The surface this antibody covers lies where helices of the target meet the loop that ends its chain. Leucine, alanine and valine make much of it greasy, while arginine, glutamate and aspartate add charge. The target is a putative pterin-4-alpha-carbinolamine dehydratase from Bacteria. Every structure and every outcome described here is a model's prediction, not a laboratory measurement. Residues are numbered sequentially along each chain.

Target sequence: MKEAFFMCAALTQSQIEEALKGLDGWSVEHAKLLKVYKLKDFKAALAFINLIGALAERLDHHPEIHNSWNRVTLRLCTHDAGGQITEKDLTLARAIQSVSLP
Starting antibody, heavy and light chains: VH: QVQLVQSGAEVRKPGASVTVSCKTSGYTFTDSNIVWVRQAPGQGLEWMGVILVDMGNAYFAQKFKGRVTLTRDTSTSTVFMELSSLRSDDTAIYYCAREVEIEYRGKSVWIIDFWGQGTLVTVSS VL: DIVMTQSPLSLPVTPGEAASISCRSSQSLLLTKGIYLLDWYLQKPGQSPQLLIYLVSNRHTGVPHRFSGSGSGTEFTLKISRVEAEDVGVYYCMQSLELFTFGQGTKVEIK

The two are predicted to dock like this:
């Protein structure tokens, strides 16, 4: 708990539900924010993953990324908050949601 | 020494496309990114997109969804911004700017440090 | 989206006087450990923007020491200790935590 002042606090279920109203296609699964993207093909999926990587590096906050063919699944949580959802997860989700993909 | 030199002014009709080039010099082209920002007459600055020059990937403000394409030519150290389906409210000065990664207090952060001279694009019927 | 609000929008100054420009963000610009992603730009008349201050308080190369930046959280200030004629132009703050958003600009002019 001493390090909790240095990390974002876990969000309540009510806070997460309110935030999800502005995050079309995002949901909560197993205490993580989740969205599945279906791209045109494998090449587009890899390009999307690289873009997500760039956004994650800028925010110093990194998602779990799973890719199978043209499908990319993003799962967000904050390891320093016991694997729970924090404002850092919402910031990353909003950044991903707000960009226009090529 | 760092320079970003943009192509000249353009005039277009609504519905057309325009391409603005941004030629860089004075640094290693692939060590940085290029940000595009526009400024409508009498208005403030509006971010449009970023091209990650090393990888060639780009991302854009949602406002420009599907209308902006960013590409680069590493052999000429040049970035290109194409804006399609032009409207009269796309009349603006378009800037390219260099974004570099620096280390600050043990973390990577990105700053925009040098800007091109700007390119006026006028869209009129 | 993070909204950036500057005040004042117009700032007439007498040469030699101090000037202060405020920038407020709709949410904290904290990245981590006291690092706030807030930069300042100056656009002189007829010119492109130029970087003035990065990461709240760091002067870019060649920027005179009369320019200083401060702030944290959602509130940031740019100060010019003694305004000179060459300082006229529009000053913009910019956040880069969630993509990029500029403030509306503050026009500084000699009265």
């Amino acid at each position: 708990m001493k390090e909790a002042f240095f990390m974002c606090a876990a969000l309540t279920q009510s806070q997460i539900e309110e935030a999800l109203k502005g995050l079309d296609g995002w949901s909560v699964e197993h205490a993580k924010l989740l969205k599945v993207y279906k791209l045109k093909d494998f090449k587009a999926a890899l390009a999307f993953i690289n873009l997500i990587g760039a956004l994650a590096e800028r925010l110093d906050h990194h998602p779990e990324i799973h890719n199978s063919w043209n499908r990319v699944t993003l799962r967000l949580c904050t390891h320093d908050a016991g694997g729970q959802i924090t404002e850092k997860d919402l910031t990353l989700a909003r950044a991903i949601q707000s960009v226009s993909l090529p | 020494q760092v320079q970003l030199v943009q192509s000249g002014a353009e005039v277009r009709k609504p519905g057309a496309s325009v391409t603005v080039s941004c030629k860089t010099s004075g640094y290693t082209f692939t060590d940085s990114n290029i940000v595009w920002v526009r400024q409508a007459p009498g208005q403030g600055l509006e971010w449009m997109g970023v091209i990650l020059v090393d990888m060639g990937n780009a991302y854009f403000a949602q406002k420009f969804k599907g209308r902006v394409t960013l590409t680069r030519d590493t052999s000429t150290s040049t970035v290109f911004m194409e804006l399609s389906s032009l409207r009269s409210d796309d009349t603006a000065i378009y800037y390219c700017a260099r974004e570099v990664e620096i280390e600050y207090r043990g973390k990577s952060v990105w700053i925009i440090d040098f800007w091109g001279q700007g390119t006026l694009v006028t869209v009129s019927s | 989206d993070i909204v950036m609000t500057q005040s004042p929008l117009s700032l007439p100054v007498t040469p030699g006087e101090a000037a202060s420009i405020s920038c407020r963000s709709s949410q904290s610009l904290l990245l981590t450990k006291g690092i706030y992603l807030l930069d300042w730009y100056l656009q002189k008349p007829g010119q492109s923007p130029q970087l003035l201050i990065y990461l709240v308080s760091n002067r870019h190369t060649g920027v005179p020491h009369r320019f200083s930046g401060s702030g944290s959280g959602t509130e940031f200030t740019l100060k010019i200790s003694r305004v000179e004629a060459e300082d006229v132009g529009v000053y913009y703050c910019m956040q880069s935590l969630e993509l990029f958003t500029f403030g509306q600009g503050t026009k500084v002019e000699i009265k």

In the starting design, heavy-chain Y59 packs on the target's L51, L55 and V99 and hydrogen-bonds to its R58. Heavy-chain W110 lies against E57 and R58, and two salt bridges join heavy-chain E99 to R58 and heavy-chain K107 to D60. On the other side, light-chain L31 and L97 pack on L59, E98 pairs with R94, and L99 packs on S98 and V99. This design is the first baseline. Each mutant below is built on the current baseline and compared with it.

The first mutant carries heavy-chain N57I/light-chain E98L. It brings a clear predicted gain and becomes the baseline. Heavy-chain N57 had hydrogen-bonded to the backbone of the target's A47; I57 packs on N50 instead. Light-chain E98 gives up its salt bridge with R94, and L98 packs on R94 and A95. Heavy-chain Q62 also gains hydrogen bonds to the backbone of Q97 and V99. Perhaps greasy contact is worth more than the lost polar ones here, though the two mutations are not separated.

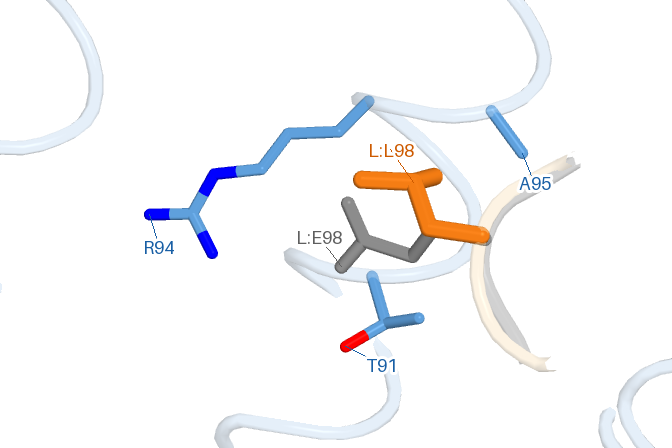
Light-chain E98L near the target's T91, R94 and A95, with the old side chain gray, the new one orange and the target's residues blue. Here and below, any dashes link polar atoms that lie close in one sampled model; the description keeps to bonds found in a majority of the models.

Next come heavy-chain I57P/Y59L and light-chain G34Q/Y36H. The result is a large predicted loss, so the baseline stands. Heavy-chain P57 shifts from N50 to L51. L59 still packs on L51, L55 and V99 but no longer hydrogen-bonds to R58. Nearby, heavy-chain F60 loses its backbone pairing with S100, and Q62 loses its bond to the backbone of Q97. The light-chain changes involve almost no target contact. Leucine lacks both the ring and the hydroxyl of tyrosine, which may be part of the cost.

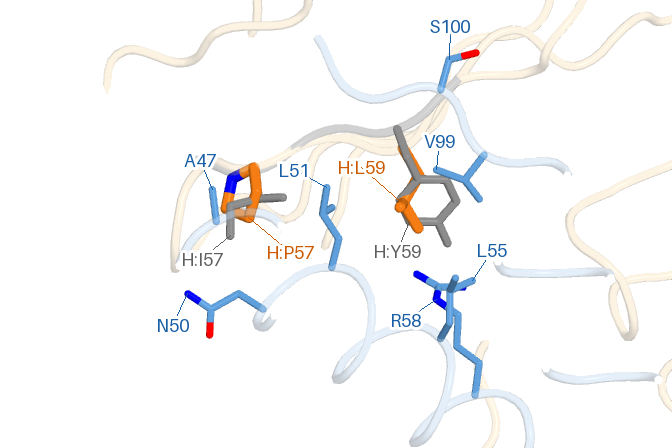
Heavy-chain Y59L and I57P near the target's A47, N50, L51, L55, R58, V99 and S100.

Another mutant changes only the light chain, with L30K/L31M/K33S/Y36H. It shows a predicted loss, and the baseline is kept. M31 still packs on the target's L59, and T32 picks up a hydrogen bond to K88. K33, which had lightly touched A4 and F6, becomes a serine with no lasting contact, while heavy-chain K107 stops packing on D60. Serine is much shorter than lysine and may simply not reach, but four mutations share this result.

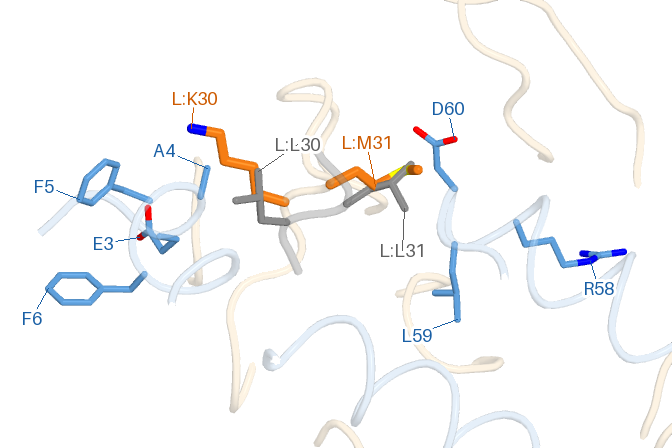
Light-chain L31M and L30K near the target's E3, A4, F5, F6, R58, L59 and D60.

The mutant with heavy-chain W110L and light-chain G34R/L97V/L98F follows. It takes a large predicted loss and is set aside. In the baseline, W110 packs on the target's E57 and R58, light-chain L97 on L59, and L98 on R94 and A95. The model finds no dependable placement for the altered antibody, so its new contacts cannot be read. One likely contributor is that leucine has no aromatic surface to replace tryptophan's.

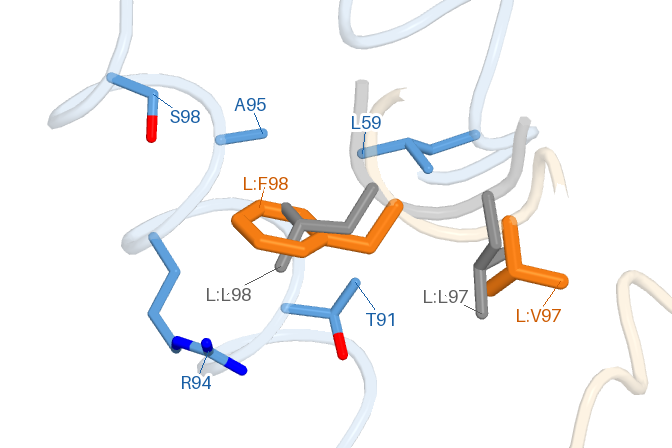
Light-chain L98F and L97V near the target's L59, T91, R94, A95 and S98.

Heavy-chain M55L/A58S and light-chain L99A/F100P are tried together. This is a predicted gain, and all four mutations enter the baseline. Light-chain A99 drops the packing on V99 but stays on the target's S98, and its backbone now hydrogen-bonds there. Light-chain L97 gains packing on T91. There are costs too: heavy-chain L55 loses M55's contact with N50, and light-chain P100 loses a slight touch on R58. S58 grazes P102 much as A58 did. The smaller alanine at light-chain 99 may allow a closer fit, but no single mutation can be credited.

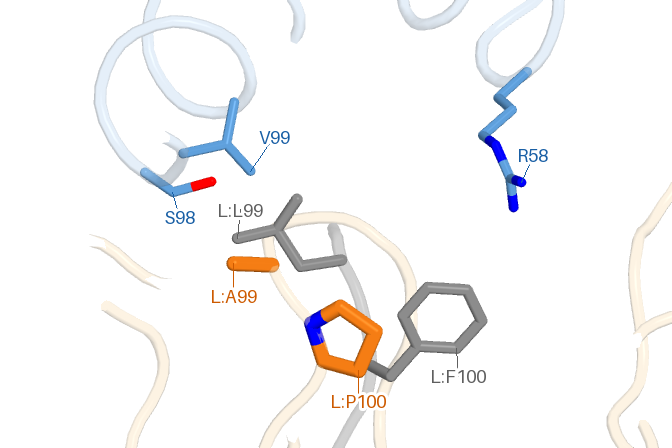
Light-chain L99A and F100P near the target's R58, S98 and V99.

The following mutant is confined to the heavy chain: N33D/S58A/V100P/V109K. It gives a predicted gain and becomes the new baseline, with position 58 back to its original alanine. D33 forms a salt bridge with the target's R58, where N33 had made only slight contact. Elsewhere W47 now packs on V99, L52 on L51, and L55 on N50. Y59 gives up its hydrogen bond to R58 and its packing on L51. Neither P100 nor K109 meets the target. The opposite charges of D33 and R58 offer a plausible reason, though not an isolated one.

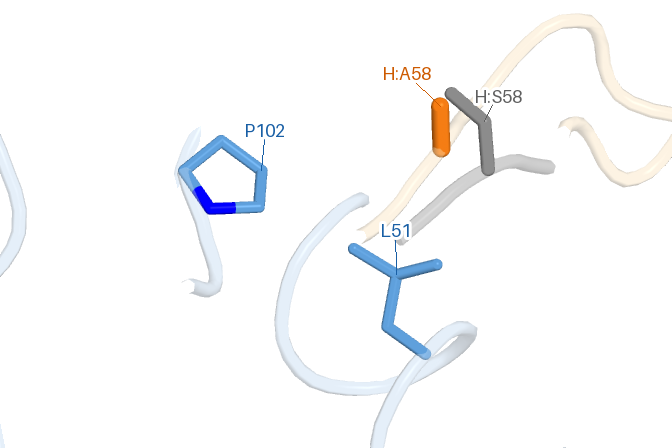
Heavy-chain S58A near the target's L51 and P102.

Heavy-chain Y59E is now paired with light-chain L31Q. A large predicted loss follows, and the baseline is unchanged. There, Y59 packs on the target's L55, V99 and L101, and light-chain L31 packs on L59. With the mutations in place, the model offers no trustworthy arrangement of the interface. An acid among greasy residues is probably unfavorable at position 59, and glutamine is also more polar than the leucine it replaces.

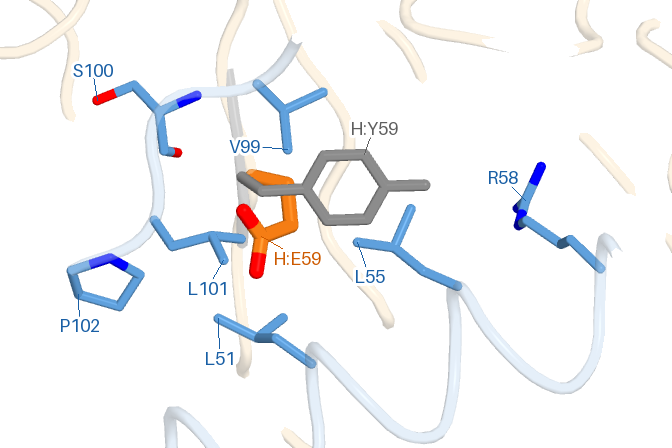
Heavy-chain Y59E, laid onto the earlier design's pose, near the target's L51, L55, R58, V99, S100, L101 and P102.

Light-chain L31I/T32S is a gentler pair. It yields neither a predicted gain nor a loss, and the baseline is retained. I31 packs on the target's L59 just as L31 does, while S32 loses the packing T32 had on F6. Isoleucine and leucine are alike in size and greasiness, which may explain why so little changes. The lost contact with F6 seems to matter little in this pairing.

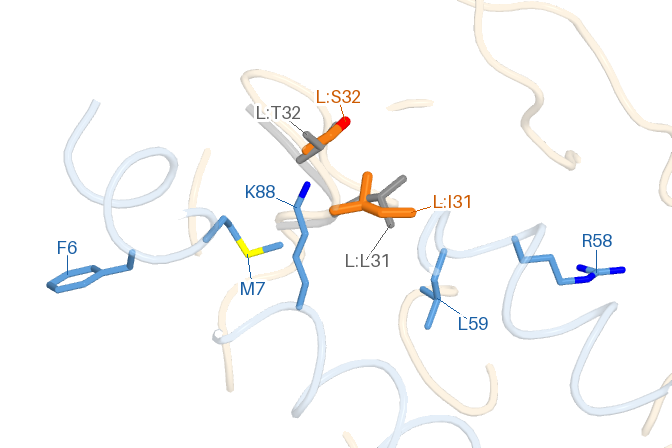
Light-chain L31I and T32S near the target's F6, M7, R58, L59 and K88.

Heavy-chain L52Y/Y59H joins light-chain L97W/L98I in another mutant. The verdict is a large predicted loss, and nothing is carried forward. Several contacts actually grow: Y52 adds the target's R58, W97 adds L59, and I98 reaches L55, R58 and L59 while leaving R94. But H59 keeps only V99, without L55 or L101, and heavy-chain Q62 loses its hydrogen bonds to the backbone of Q97 and V99. Histidine is smaller and more polar than tyrosine, so it may suit this greasy site poorly.

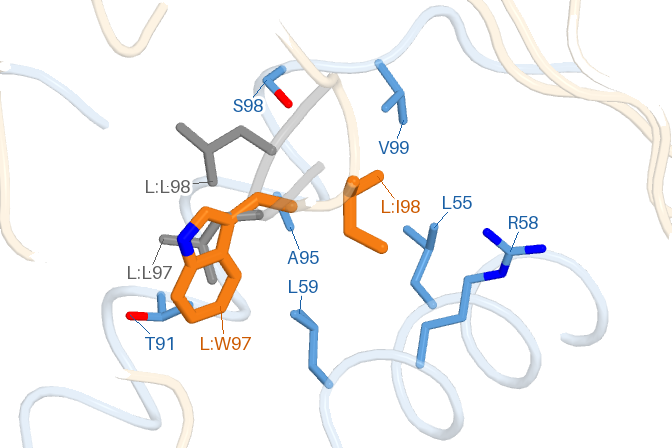
Light-chain L98I and L97W near the target's L55, R58, L59, T91, A95, S98 and V99.

Heavy-chain L52Y returns, this time with L55I/A58G and light-chain T32P. Again there is a large predicted loss, and the baseline holds. Y52 keeps L51 and A54 and adds both packing and a hydrogen bond to the target's R58. Against that, I55 only grazes N50, heavy-chain I57 stops packing on N50, and light-chain P32 loses F6. G58 touches the same residues as A58. The weaker hold on N50 may contribute, but the contacts do not fully account for so large a drop.

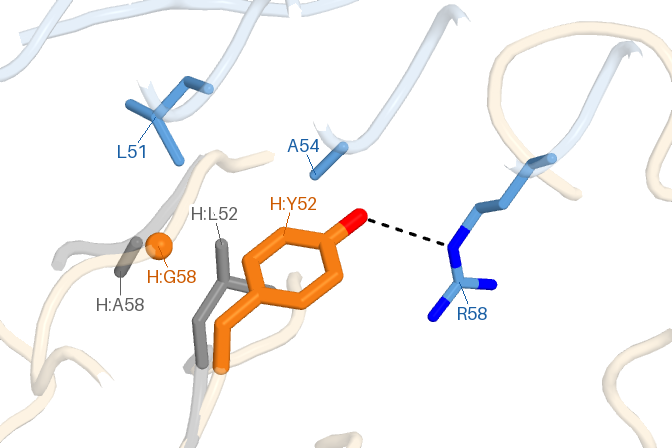
Heavy-chain L52Y and A58G near the target's L51, A54 and R58.

Heavy-chain Y59F/light-chain L98E makes a smaller chemical change at position 59, removing only a hydroxyl. The outcome is a large predicted loss, so the baseline remains. F59 packs on the target's L51, L55 and V99 but not L101. Light-chain E98 still touches R94 and A95, without the salt bridge the starting design had. Heavy-chain L52 and L55 lose their packing on L51 and N50. Restoring a charge at light-chain 98 may hurt, but the contacts do not show which mutation does the damage.

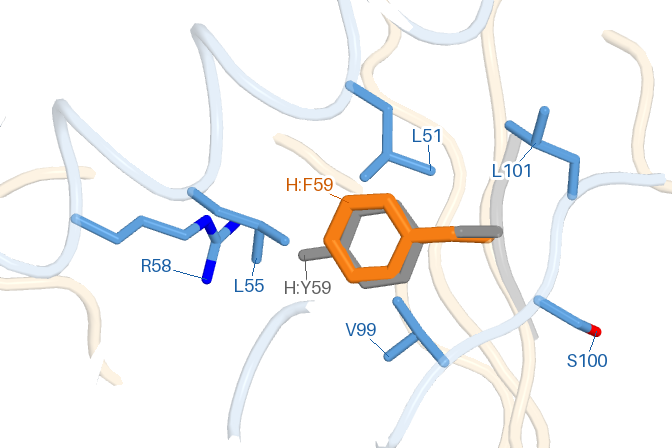
Heavy-chain Y59F near the target's L51, L55, R58, V99, S100 and L101.

Heavy-chain L55M/light-chain A99L puts two original residues back into the current baseline. This produces a large predicted loss, and both are rejected. M55 still packs on the target's N50. L99, however, loses the backbone hydrogen bond to S98 and touches that residue only lightly. Heavy-chain W47 and L52 also lose their packing on V99 and L51. The bulkier leucine at light-chain 99 may fit less well, though the pair was tested only together.

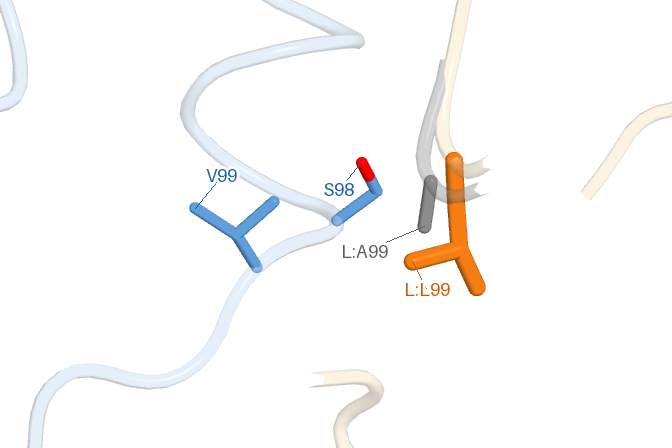
Light-chain A99L near the target's S98 and V99.

Three heavy-chain mutations, I57Y/Y59V/W110R, are combined with light-chain L37W. The mutant suffers a large predicted loss and leaves the baseline as it was. In that baseline I57 packs on the target's N50 and L51, Y59 on L55, V99 and L101, and W110 on E57 and R58. The model cannot place the mutant reliably, so no replacement contacts can be described. Valine is much smaller than tyrosine and may leave position 59 underfilled.

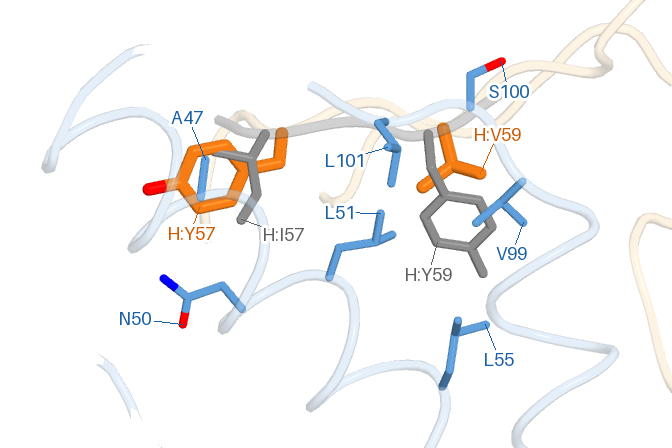
Heavy-chain Y59V and I57Y near the target's A47, N50, L51, L55, V99, S100 and L101.

Heavy-chain L52F/W110Y keeps both positions nonpolar or aromatic. It still comes out as a large predicted loss, and the baseline persists. F52 gains the target's R58 but loses L51. Y110 holds on to R58 and gives up E57. Packing also disappears between W47 and V99 and between L55 and N50. Tyrosine's smaller aromatic surface may be one reason.

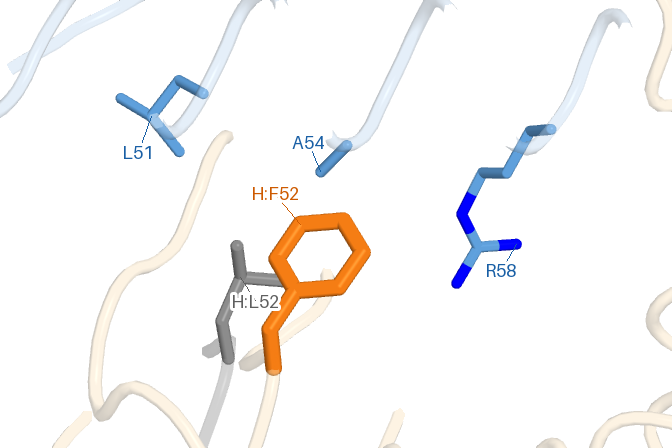
Heavy-chain L52F near the target's L51, A54 and R58.

Heavy-chain A58V/Y59R/W110D is combined with light-chain L31W. It meets a large predicted loss and is not adopted. The baseline contacts at stake are Y59 on the target's L55, V99 and L101, W110 on E57 and R58, and light-chain L31 on L59. No reliable placement emerges for the mutant. A positive charge at position 59, among greasy neighbors, is a likely problem, but the other changes could contribute.

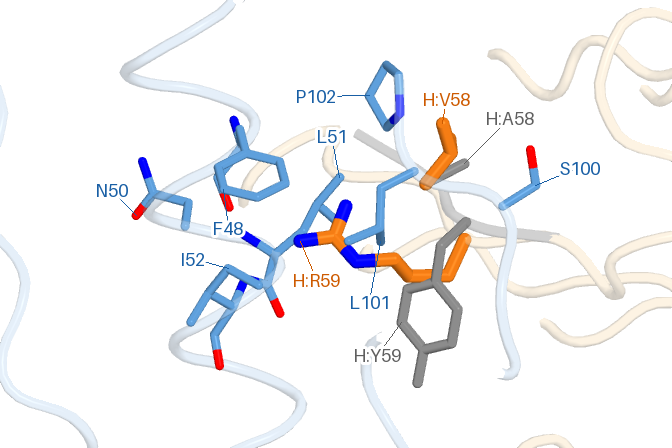
Heavy-chain Y59R and A58V, laid onto the earlier design's pose, near the target's F48, N50, L51, I52, S100, L101 and P102.

The best design overall is therefore the mutant that introduced heavy-chain D33. Compared with the start, it carries heavy-chain N33D/M55L/N57I/V100P/V109K and light-chain E98L/L99A/F100P, a large predicted gain in total.

Final antibody, heavy and light chains: VH: QVQLVQSGAEVRKPGASVTVSCKTSGYTFTDSDIVWVRQAPGQGLEWMGVILVDLGIAYFAQKFKGRVTLTRDTSTSTVFMELSSLRSDDTAIYYCAREPEIEYRGKSKWIIDFWGQGTLVTVSS VL: DIVMTQSPLSLPVTPGEAASISCRSSQSLLLTKGIYLLDWYLQKPGQSPQLLIYLVSNRHTGVPHRFSGSGSGTEFTLKISRVEAEDVGVYYCMQSLLAPTFGQGTKVEIK

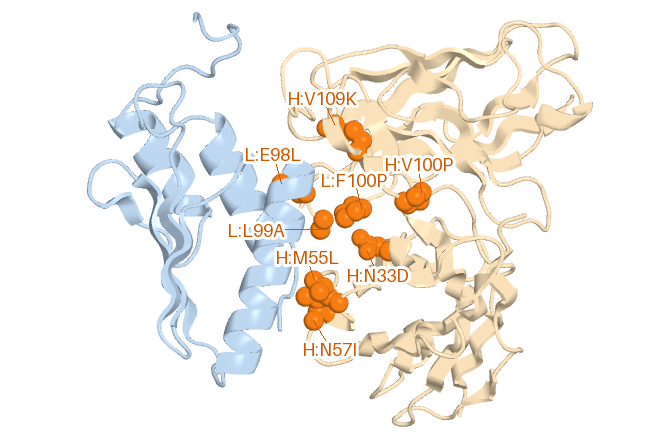
The whole final complex, with the target pale blue, the binder pale orange and the side chains that differ from the start shown as orange spheres.

For this target, the predictions favor a greasy heavy-chain center with charge kept to its partners. Heavy-chain Y59 looks most demanding: leucine, glutamate, histidine, phenylalanine, valine and arginine all appear in losing mutants, though never alone. Tyrosine is the safest choice there, against L55, V99 and L101. Tryptophan is likewise favored at heavy-chain 110, beside E57 and R58, and leucine at 52, where larger aromatics gain R58 yet accompany losses. Leucine at 55 and isoleucine at 57 suit the area around N50 and L51.

Charge appears useful where it meets its opposite: heavy-chain D33 and E99 with R58, and K107 with D60, although 99 and 107 were never varied. On the light chain, the predictions favor leucine at 98 over glutamate, phenylalanine or isoleucine, and a small alanine at 99, whose backbone bonds to S98. Position 31 wants a greasy residue of leucine's size, with isoleucine apparently tolerated. What to avoid is charge at heavy-chain 59, bulk at light-chain 99, and trust in added contacts alone, since several losing mutants gained some. Because most mutations were tested in groups, these remain leanings rather than rules.